# Designing a minibinder against Antitoxin HicB

Target, Antitoxin HicB: MHTYQVDVTRDGKWWMITVPELNGYIGADGAINLSTVTQARRISEVPSQAKDFICTVTDMAPSEVDLHITIYVDDIDVTDRANKLAAERQTAERHAAAAAAEAKSLARELAARGVPVRDVGEVLGVSFQRAQQLISA

Starting binder: GVKEARERVREAVENKDFEALKDFYLSYYDMSKNGLFKNWKEERQYKKVFYEAHEGMAKIASREQYLNVLDEAHQ

Computed backbone of the complex, before any changes:
Amino acid sequence: MHTYQVDVTRDGKWWMITVPELNGYIGADGAINLSTVTQARRISEVPSQAKDFICTVTDMAPSEVDLHITIYVDDIDVTDRANKLAAERQTAERHAAAAAAEAKSLARELAARGVPVRDVGEVLGVSFQRAQQLISA
Amino acid sequence: GVKEARERVREAVENKDFEALKDFYLSYYDMSKNGLFKNWKEERQYKKVFYEAHEGMAKIASREQYLNVLDEAHQ
């Protein structure tokens, strides 16, 4: 198993696929490969096109090839930006979960002390039905 | 054969003969699309040469010329 770096860029309506490690690759017949670029129309085709390119140059089986794909559109590091977006969403989800847990805790503490469900809802800024759910959950 | 094709492509690159590279590149796609290779071994050998032709076109052609060839091949 060998992992190839695959650099993807956008040029016109094409996704350009560069595999730098293929430069200078020496085949079994001693021929030196200088080709490092192919292309795909749709981003979803990039993995298969890159793998086909690598297997053609190296004569490896597809099962022997892994890809590490990075994507740029002009100066935008799409892979990096997508990863940062995913991390921000995870953080937001953690904060939302913590707020929901606190709301549930407070609702139950108030209800245990005899506060009517409607008043629990008013304190928490939620509907009567939502307050009931928090107390019963 | 494949050796002769490779020599022609490499000569075309050296001479900056864009039209020769374009013709060779498109002929591969035509043969592949129509199933004209005798077997997968022959197709694979020619495909290595066609990647060389592609690299040559990308280096010699203007961006517009290059992209137009890709568009034609994709049709």
């Amino acid at each position: 198993m060998h992992t190839y770096q695959v650099d993807v860029t956008r040029d016109g309506k094409w996704w350009m696929i560069t595999v730098p490690e293929l430069n200078g690759y020496i085949g079994a017949d001693g021929a030196i490969n200088l080709s490092t670029v192919t292309q795909a129309r749709r981003i979803s085709e990039v993995p298969s096109q890159a793998k086909d390119f690598i297997c053609t140059v190296t004569d490896m089986a597809p099962s022997e090839v892994d890809l590490h794909i990075t994507i740029y559109v002009d100066d935008i590091d799409v892979t990096d930006r997508a990863n940062k977006l995913a991390a921000e969403r995870q953080t937001a989800e953690r904060h939302a979960a913590a707020a929901a847990a606190e709301a549930k805790s407070l609702a139950r503490e108030l209800a245990a002390r005899g506060v009517p469900v409607r008043d629990v809802g008013e304190v928490l800024g939620v509907s009567f039905q939502r307050a009931q759910q928090l107390i019963s959950a | 054969g494949v050796k002769e094709a490779r020599e022609r492509v490499r000569e075309a690159v050296e001479n900056k003969d864009f039209e020769a590279l374009k013709d060779f590149y498109l002929s591969y796609y035509d043969m592949s699309k129509n199933g004209l290779f005798k077997n997968w071994k022959e197709e694979r050998q020619y495909k290595k040469v066609f990647y060389e032709a592609h690299e040559g076109m990308a280096k010699i052609a203007s961006r517009e010329q290059y992209l137009n060839v890709l568009d034609e091949a994709h049709q």

All structures and outcomes here are computed rather than measured, so every statement about binding is a prediction.

## Helix 4 and the target's W14

What does V69->F do in the binder's helix 4, where the valine has no steady contact with the target?

Result: The change is expected to help, and this variant becomes the incumbent, the best design so far and the base for further changes. F69 makes no steady contact either. Elsewhere, binder R10 gains a hydrogen bond to the target's I32 backbone and packs against L34, and binder Y51 reaches target T38. Binder Y25 loses its bond to target Q39, and binder L70 leaves target M16. The larger ring may act indirectly, by adjusting how the binder's helices sit together.

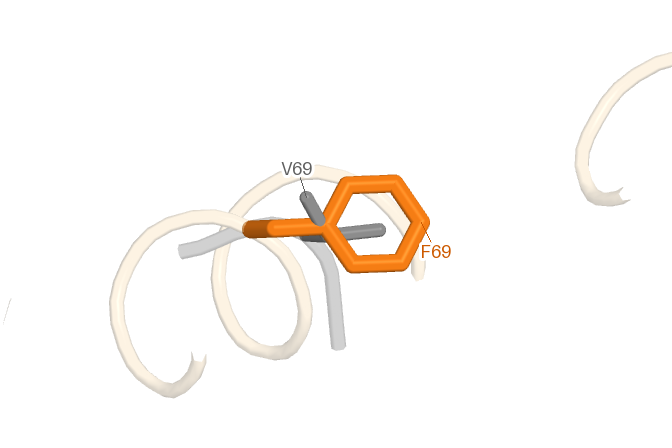
V69->F, with no target residue near enough to draw; close-ups show the old side chain in gray, the new one in orange and target residues in blue. Only one of the repeated predictions is pictured each time, with dashes for its possible hydrogen bonds; only those that persist from model to model count as bonds in the text.

What about L70->Y next door, where the leucine rests against the target's W14 and Q39?

Result: This is expected to hurt, so L70 stays. The tyrosine keeps both contacts and adds a hydrogen bond to Q39. In helix 3, however, binder H54 loses its hold on target V37 and binder R44 stops packing against target T56, although Y51 and E55 gain hydrogen bonds. The bulkier side chain may shift the binder enough to outweigh the new bonds.

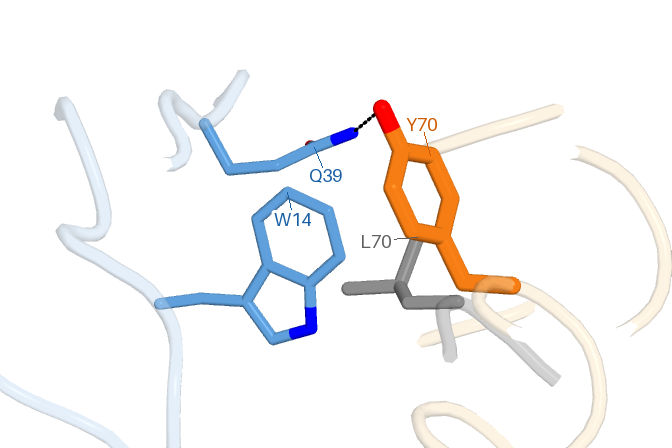
L70->Y beside target W14 and Q39.

## The target's stretch from I32 to V37

How do R10->H and E55->N fare together? In helix 1, binder R10 bonds to the target's I32 backbone and lies against L34. In helix 3, binder E55 touches target S35 and hydrogen-bonds to T36 and to the backbone of T36 and V37.

Result: The pair is expected to make little difference, and the incumbent stands. H10 has no steady contact, while N55 keeps the S35 contact and the backbone bonds and also packs against V37. Those bonds evidently need no negative charge, though a loss at one position could be masking a gain at the other.

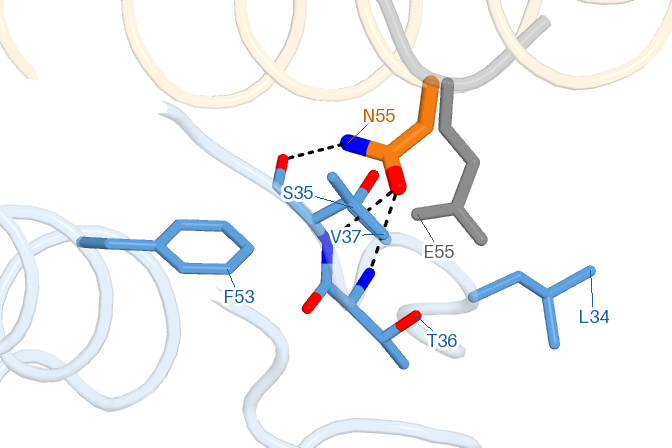
E55->N with target L34, S35, T36, V37 and F53.

What if R10->K is combined with Y25->L? Binder R10 holds target I32 and L34, while Y25, in helix 2, only grazes target Q39.

Result: The combination is expected to hurt and is dropped. Neither new residue keeps a steady contact, so positive charge alone does not appear to reproduce the arginine's hold. As with L70->Y, binder H54 lets go of target V37 and binder R44 stops packing against target T56. That shared shift may matter, but neither change can be blamed individually.

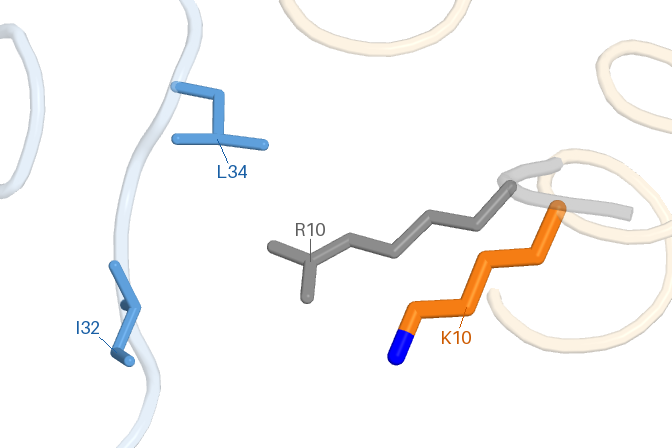
R10->K near target I32 and L34.

## The target's helix, M16 and the S35 loop

What happens with Y51->R, at a helix 3 position where the binder's tyrosine packs against target T38, F53 and T56?

Result: This is expected to hurt badly, and Y51 is kept. The variant has no reliable modelled placement on the target, so there are no new contacts to read. A flexible, charged arginine is probably a poor substitute for a flat ring lying against a phenylalanine and two threonines.

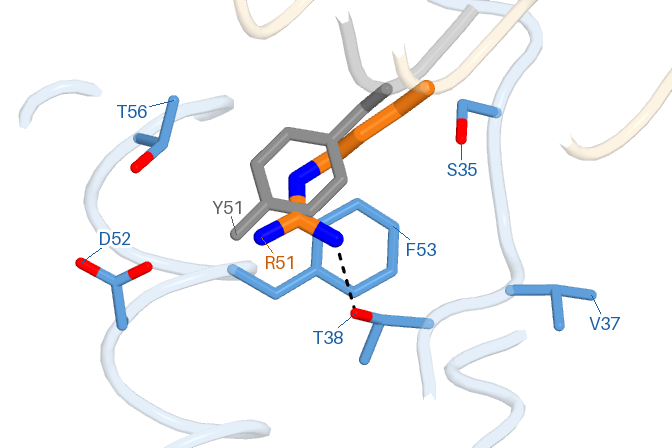
Y51->R with target S35, V37, T38, D52, F53 and T56.

What does Y66->F do in helix 4, where the binder's tyrosine leans on target M16?

Result: Predicted binding is about the same, and the incumbent remains. F66 only brushes M16. Binder H54 gains packing against target Q39, while binder R10 and Y51 lose theirs against target L34 and T38, respectively. The tyrosine's hydroxyl appears to contribute little.

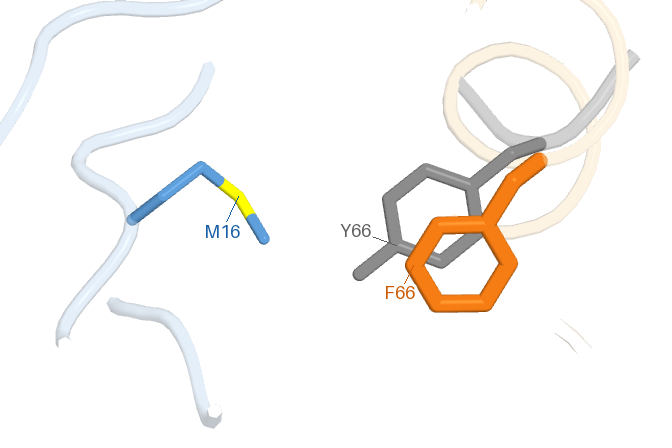
Y66->F beside target M16.

And K47->N, where the binder's helix 3 lysine forms a salt bridge with target D52 and lies along T56?

Result: The change is expected to hurt severely and is not kept. No dependable bound arrangement emerges. Asparagine is neutral and much shorter, so it probably supplies neither the charge pairing with D52 nor the hydrocarbon stretch that covers T56.

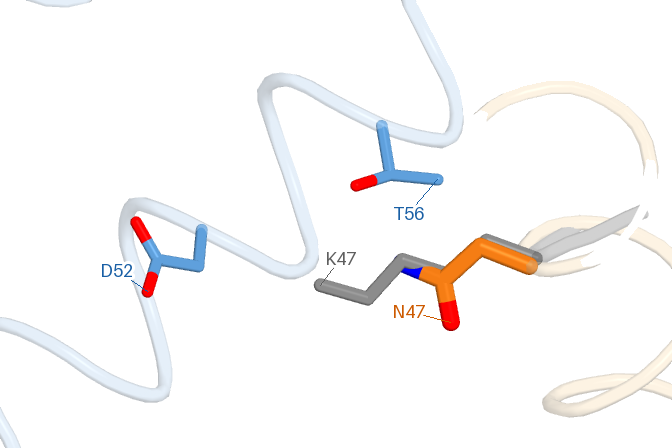
K47->N with target D52 and T56.

What comes of E55->D, which shortens the binder glutamate that touches target S35 and bonds to T36 and the T36 and V37 backbone?

Result: This is expected neither to help nor to hurt, so the incumbent is unchanged. D55 keeps the S35 contact and the backbone bonds, giving up only the additional bond to T36. Binder R44 and Y51 gain hydrogen bonds to the target's helix, with no net benefit. The full reach of glutamate seems unnecessary here.

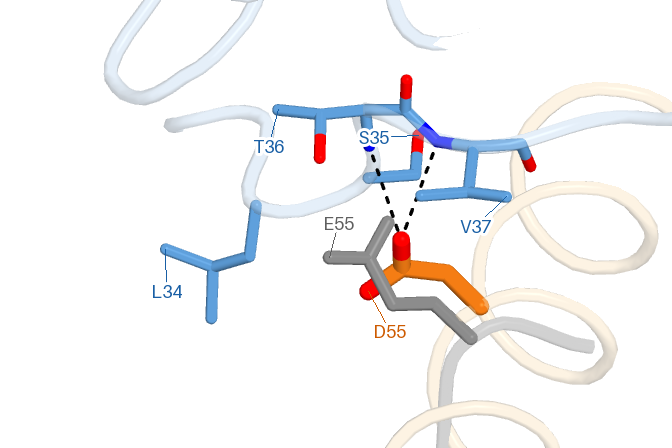
E55->D with target L34, S35, T36 and V37.

What about E55->T, replacing the same glutamate and its contacts with target S35, T36 and V37?

Result: This variant is expected to help and becomes the incumbent. T55 still touches S35 and bonds to the T36 and V37 backbone. Binder E52 now packs against target L34 and S35, and binder Y51 bonds to target D52, while binder R44's packing on target T56 and binder H54's bond to target Q39 are lost. Shortness alone is an unlikely explanation, since aspartate gives no gain. Threonine's compact, branched, neutral side chain may let helix 3 settle against the loop.

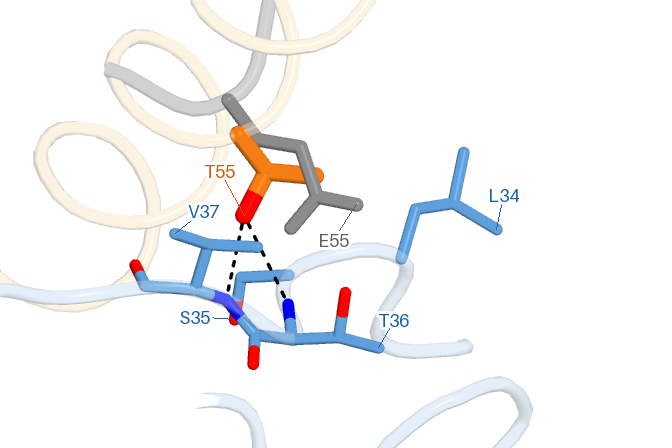
E55->T with target L34, S35, T36 and V37.

How does the binder respond to R6->V with Y51->V? Its R6, in helix 1, scarcely reaches target A31, while its Y51 packs against target T38, F53 and T56 and bonds to D52.

Result: Together they are expected to hurt greatly, and both are discarded. The modelled complex is too uncertain to yield contacts. Losing the tyrosine is the likelier cause, given Y51->R and valine's inability to span the same surface, but R6->V is not tested alone.

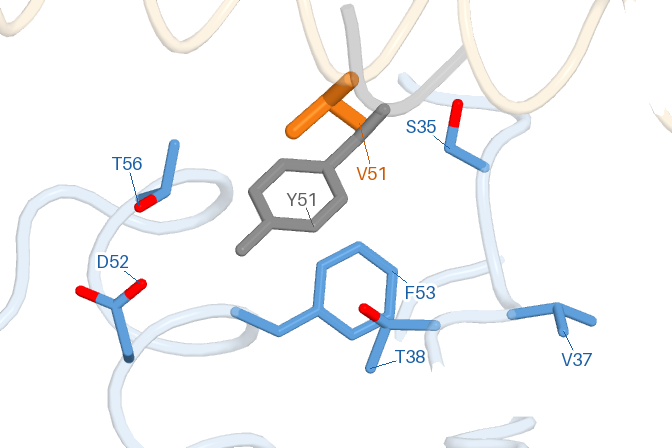
Y51->V with target S35, V37, T38, D52, F53 and T56.

## Around the target's D11 and Q39, and outlying positions

What does L67->E do in helix 4, where the binder's leucine packs against target D11?

Result: It is expected to hurt, and the leucine stays. E67 puts a negative charge close to the negative D11, and repulsion is the likely cost. Binder L70 and D71 also lose their packing against target M16 and K13, respectively. Extra contacts from binder H54 and T55 do not make up for it.

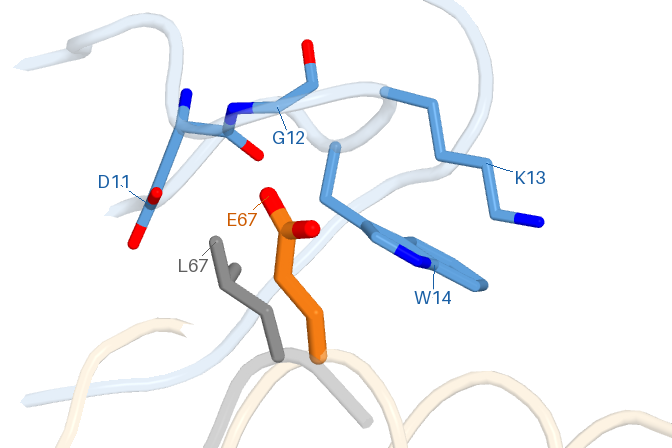
L67->E with target D11, G12, K13 and W14.

What about S27->D, at a helix 2 position with no steady target contact?

Result: No real change in binding is expected, and S27 is retained. The aspartate makes no steady contact either, so its charge probably has little to act on. Binder H54 regains a bond to target Q39 without improving the outcome.

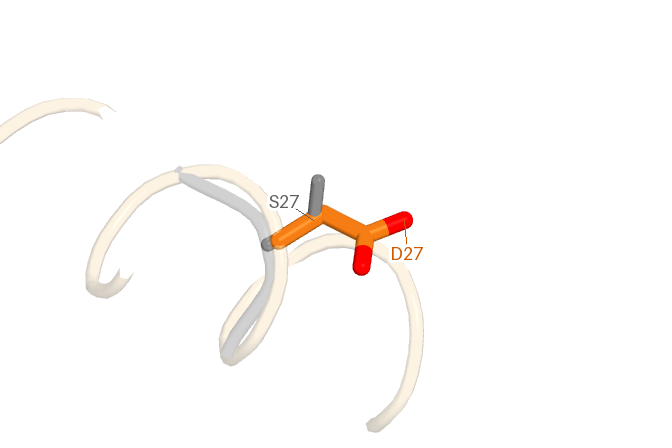
S27->D, with no target residue close enough to draw.

How do H54->N and Q65->E fare as a pair? In helix 3, binder H54 bonds to the target's V37 backbone and packs against V37 and T38, while Q65, in helix 4, has no steady contact.

Result: The pair is expected to help, and both changes enter the new incumbent. N54 gives up the packing but keeps the backbone bond and adds one to target Q39. E65 makes no steady contact. Binder Y25 also bonds to target Q39, and binder Y51 to target Q49. Binder D71 trades its salt bridge with target K13 for one with R41, and binder L70 leaves target M16. The small amide may suit this polar strand better than a ring does, but an indirect contribution from E65 cannot be excluded.

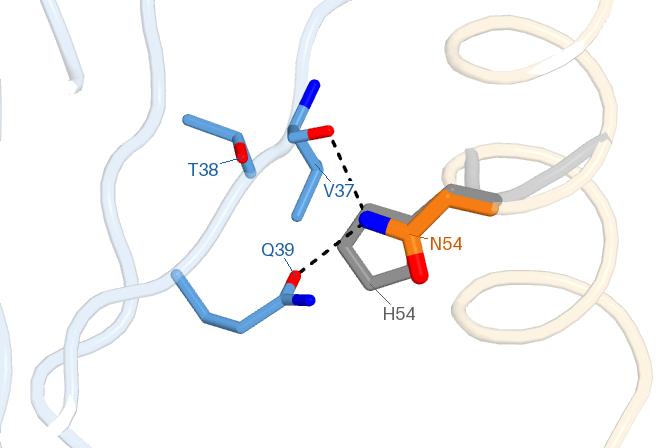
H54->N with target V37, T38 and Q39.

What happens when E14->K reverses the charge of a binder helix 1 residue that has no steady target contact?

Result: The effect is expected to be negligible, and the incumbent holds. K14 also stays clear of the target and no other contacts shift, suggesting that the interface is indifferent to this charge.

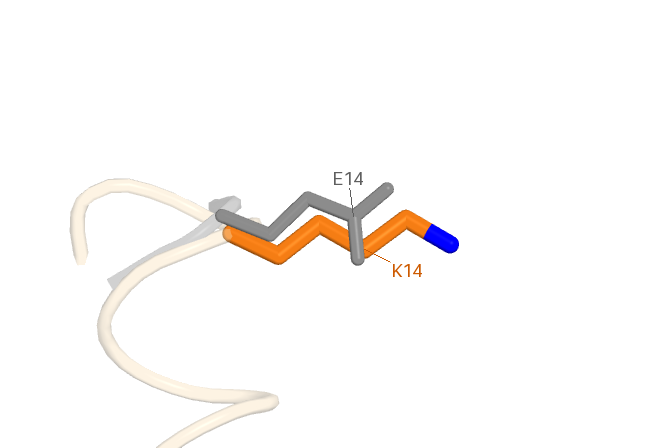
E14->K, with no target residue close enough to draw.

## Helices 3 and 2

What follows from Y51->H with T55->R? Binder Y51 packs against target T38, F53 and T56 and bonds to Q49 and D52. Binder T55 touches target S35 and bonds to the T36 and V37 backbone.

Result: These changes are expected to hurt substantially, and neither is carried forward. H51 retains only the F53 packing and gains a bond from its backbone to target S35. R55 loses the T36 and V37 bonds and instead bonds to the L34 backbone and lies against L34 and S35, contacts that binder E52 loses. The smaller ring probably covers too little, and the long arginine may displace E52, but their shares cannot be separated.

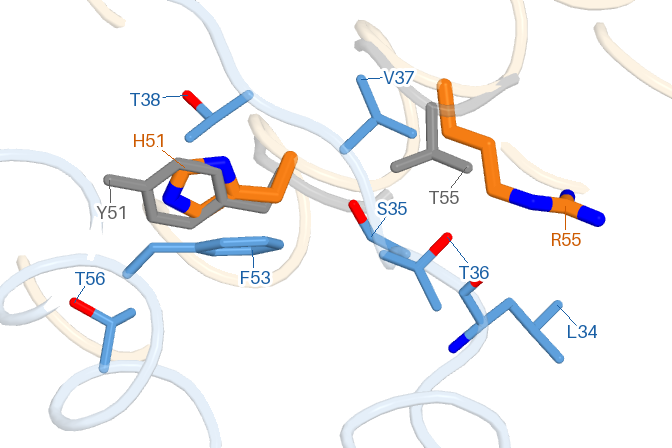
Y51->H and T55->R with target L34, S35, T36, V37, T38, F53 and T56.

How does S27->D behave in the current incumbent, where the binder's serine still has no steady target contact?

Result: It is again expected to leave binding about the same and is not adopted. D27 finds no partner on the target, consistent with a position outside the interface.

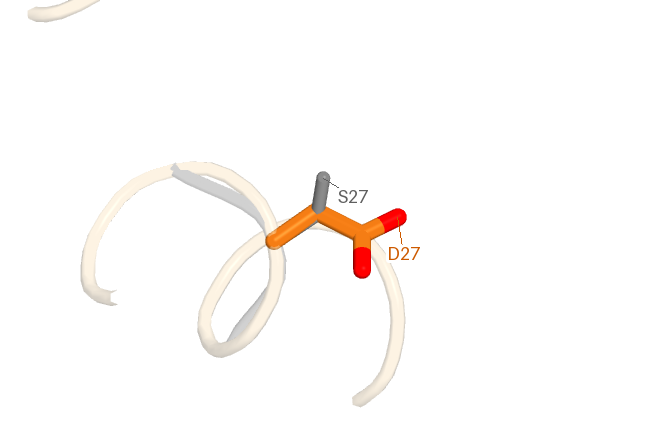
S27->D in the current incumbent, with no target residue close enough to draw.

## What the target wants from a binder

The best design carries H54->N, E55->T, Q65->E and V69->F. It is predicted to bind far better than the starting binder, with a confidently modelled interface.

Final binder: GVKEARERVREAVENKDFEALKDFYLSYYDMSKNGLFKNWKEERQYKKVFYEANTGMAKIASREEYLNFLDEAHQ

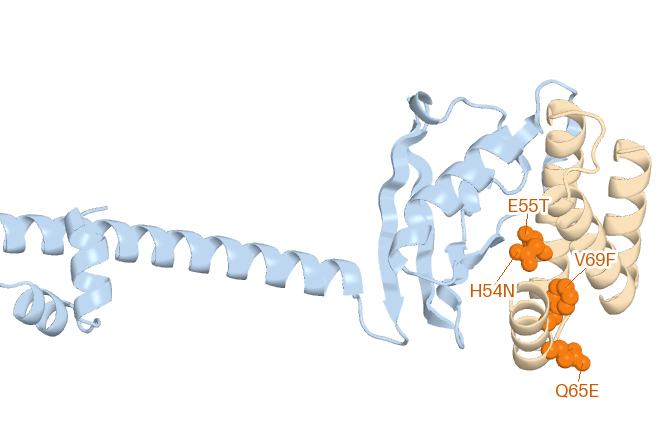
The whole final complex, with the target pale blue, the binder pale orange and side chains that differ from the start as orange spheres.

The predictions favor a binder anchored by helix 3. Position 51 suits tyrosine, whose ring covers target T38, F53 and T56 while the residue bonds to Q49 and D52. Position 47 suits a long, positive side chain paired with target D52, and binder K48 makes a similar pairing with target D59. Compact polar residues are favored at 54 and 55, where they bond to the target's backbone around V37: threonine at 55, and probably asparagine at 54.

In helix 4, the predictions favor leucine at 67 beside target D11 and at 70 against target W14 and Q39. Binder R63 and D71 supply opposite charges to target D11 and R41. Either tyrosine or phenylalanine serves at 66, and phenylalanine is favored at 69 despite making no steady contact.

They argue against replacing binder Y51 or shortening and neutralizing K47, against an acid at 67, and against tyrosine at 70, even with its extra hydrogen bond. The charge changes tried at binder positions 14 and 27, away from the target, are expected to achieve little.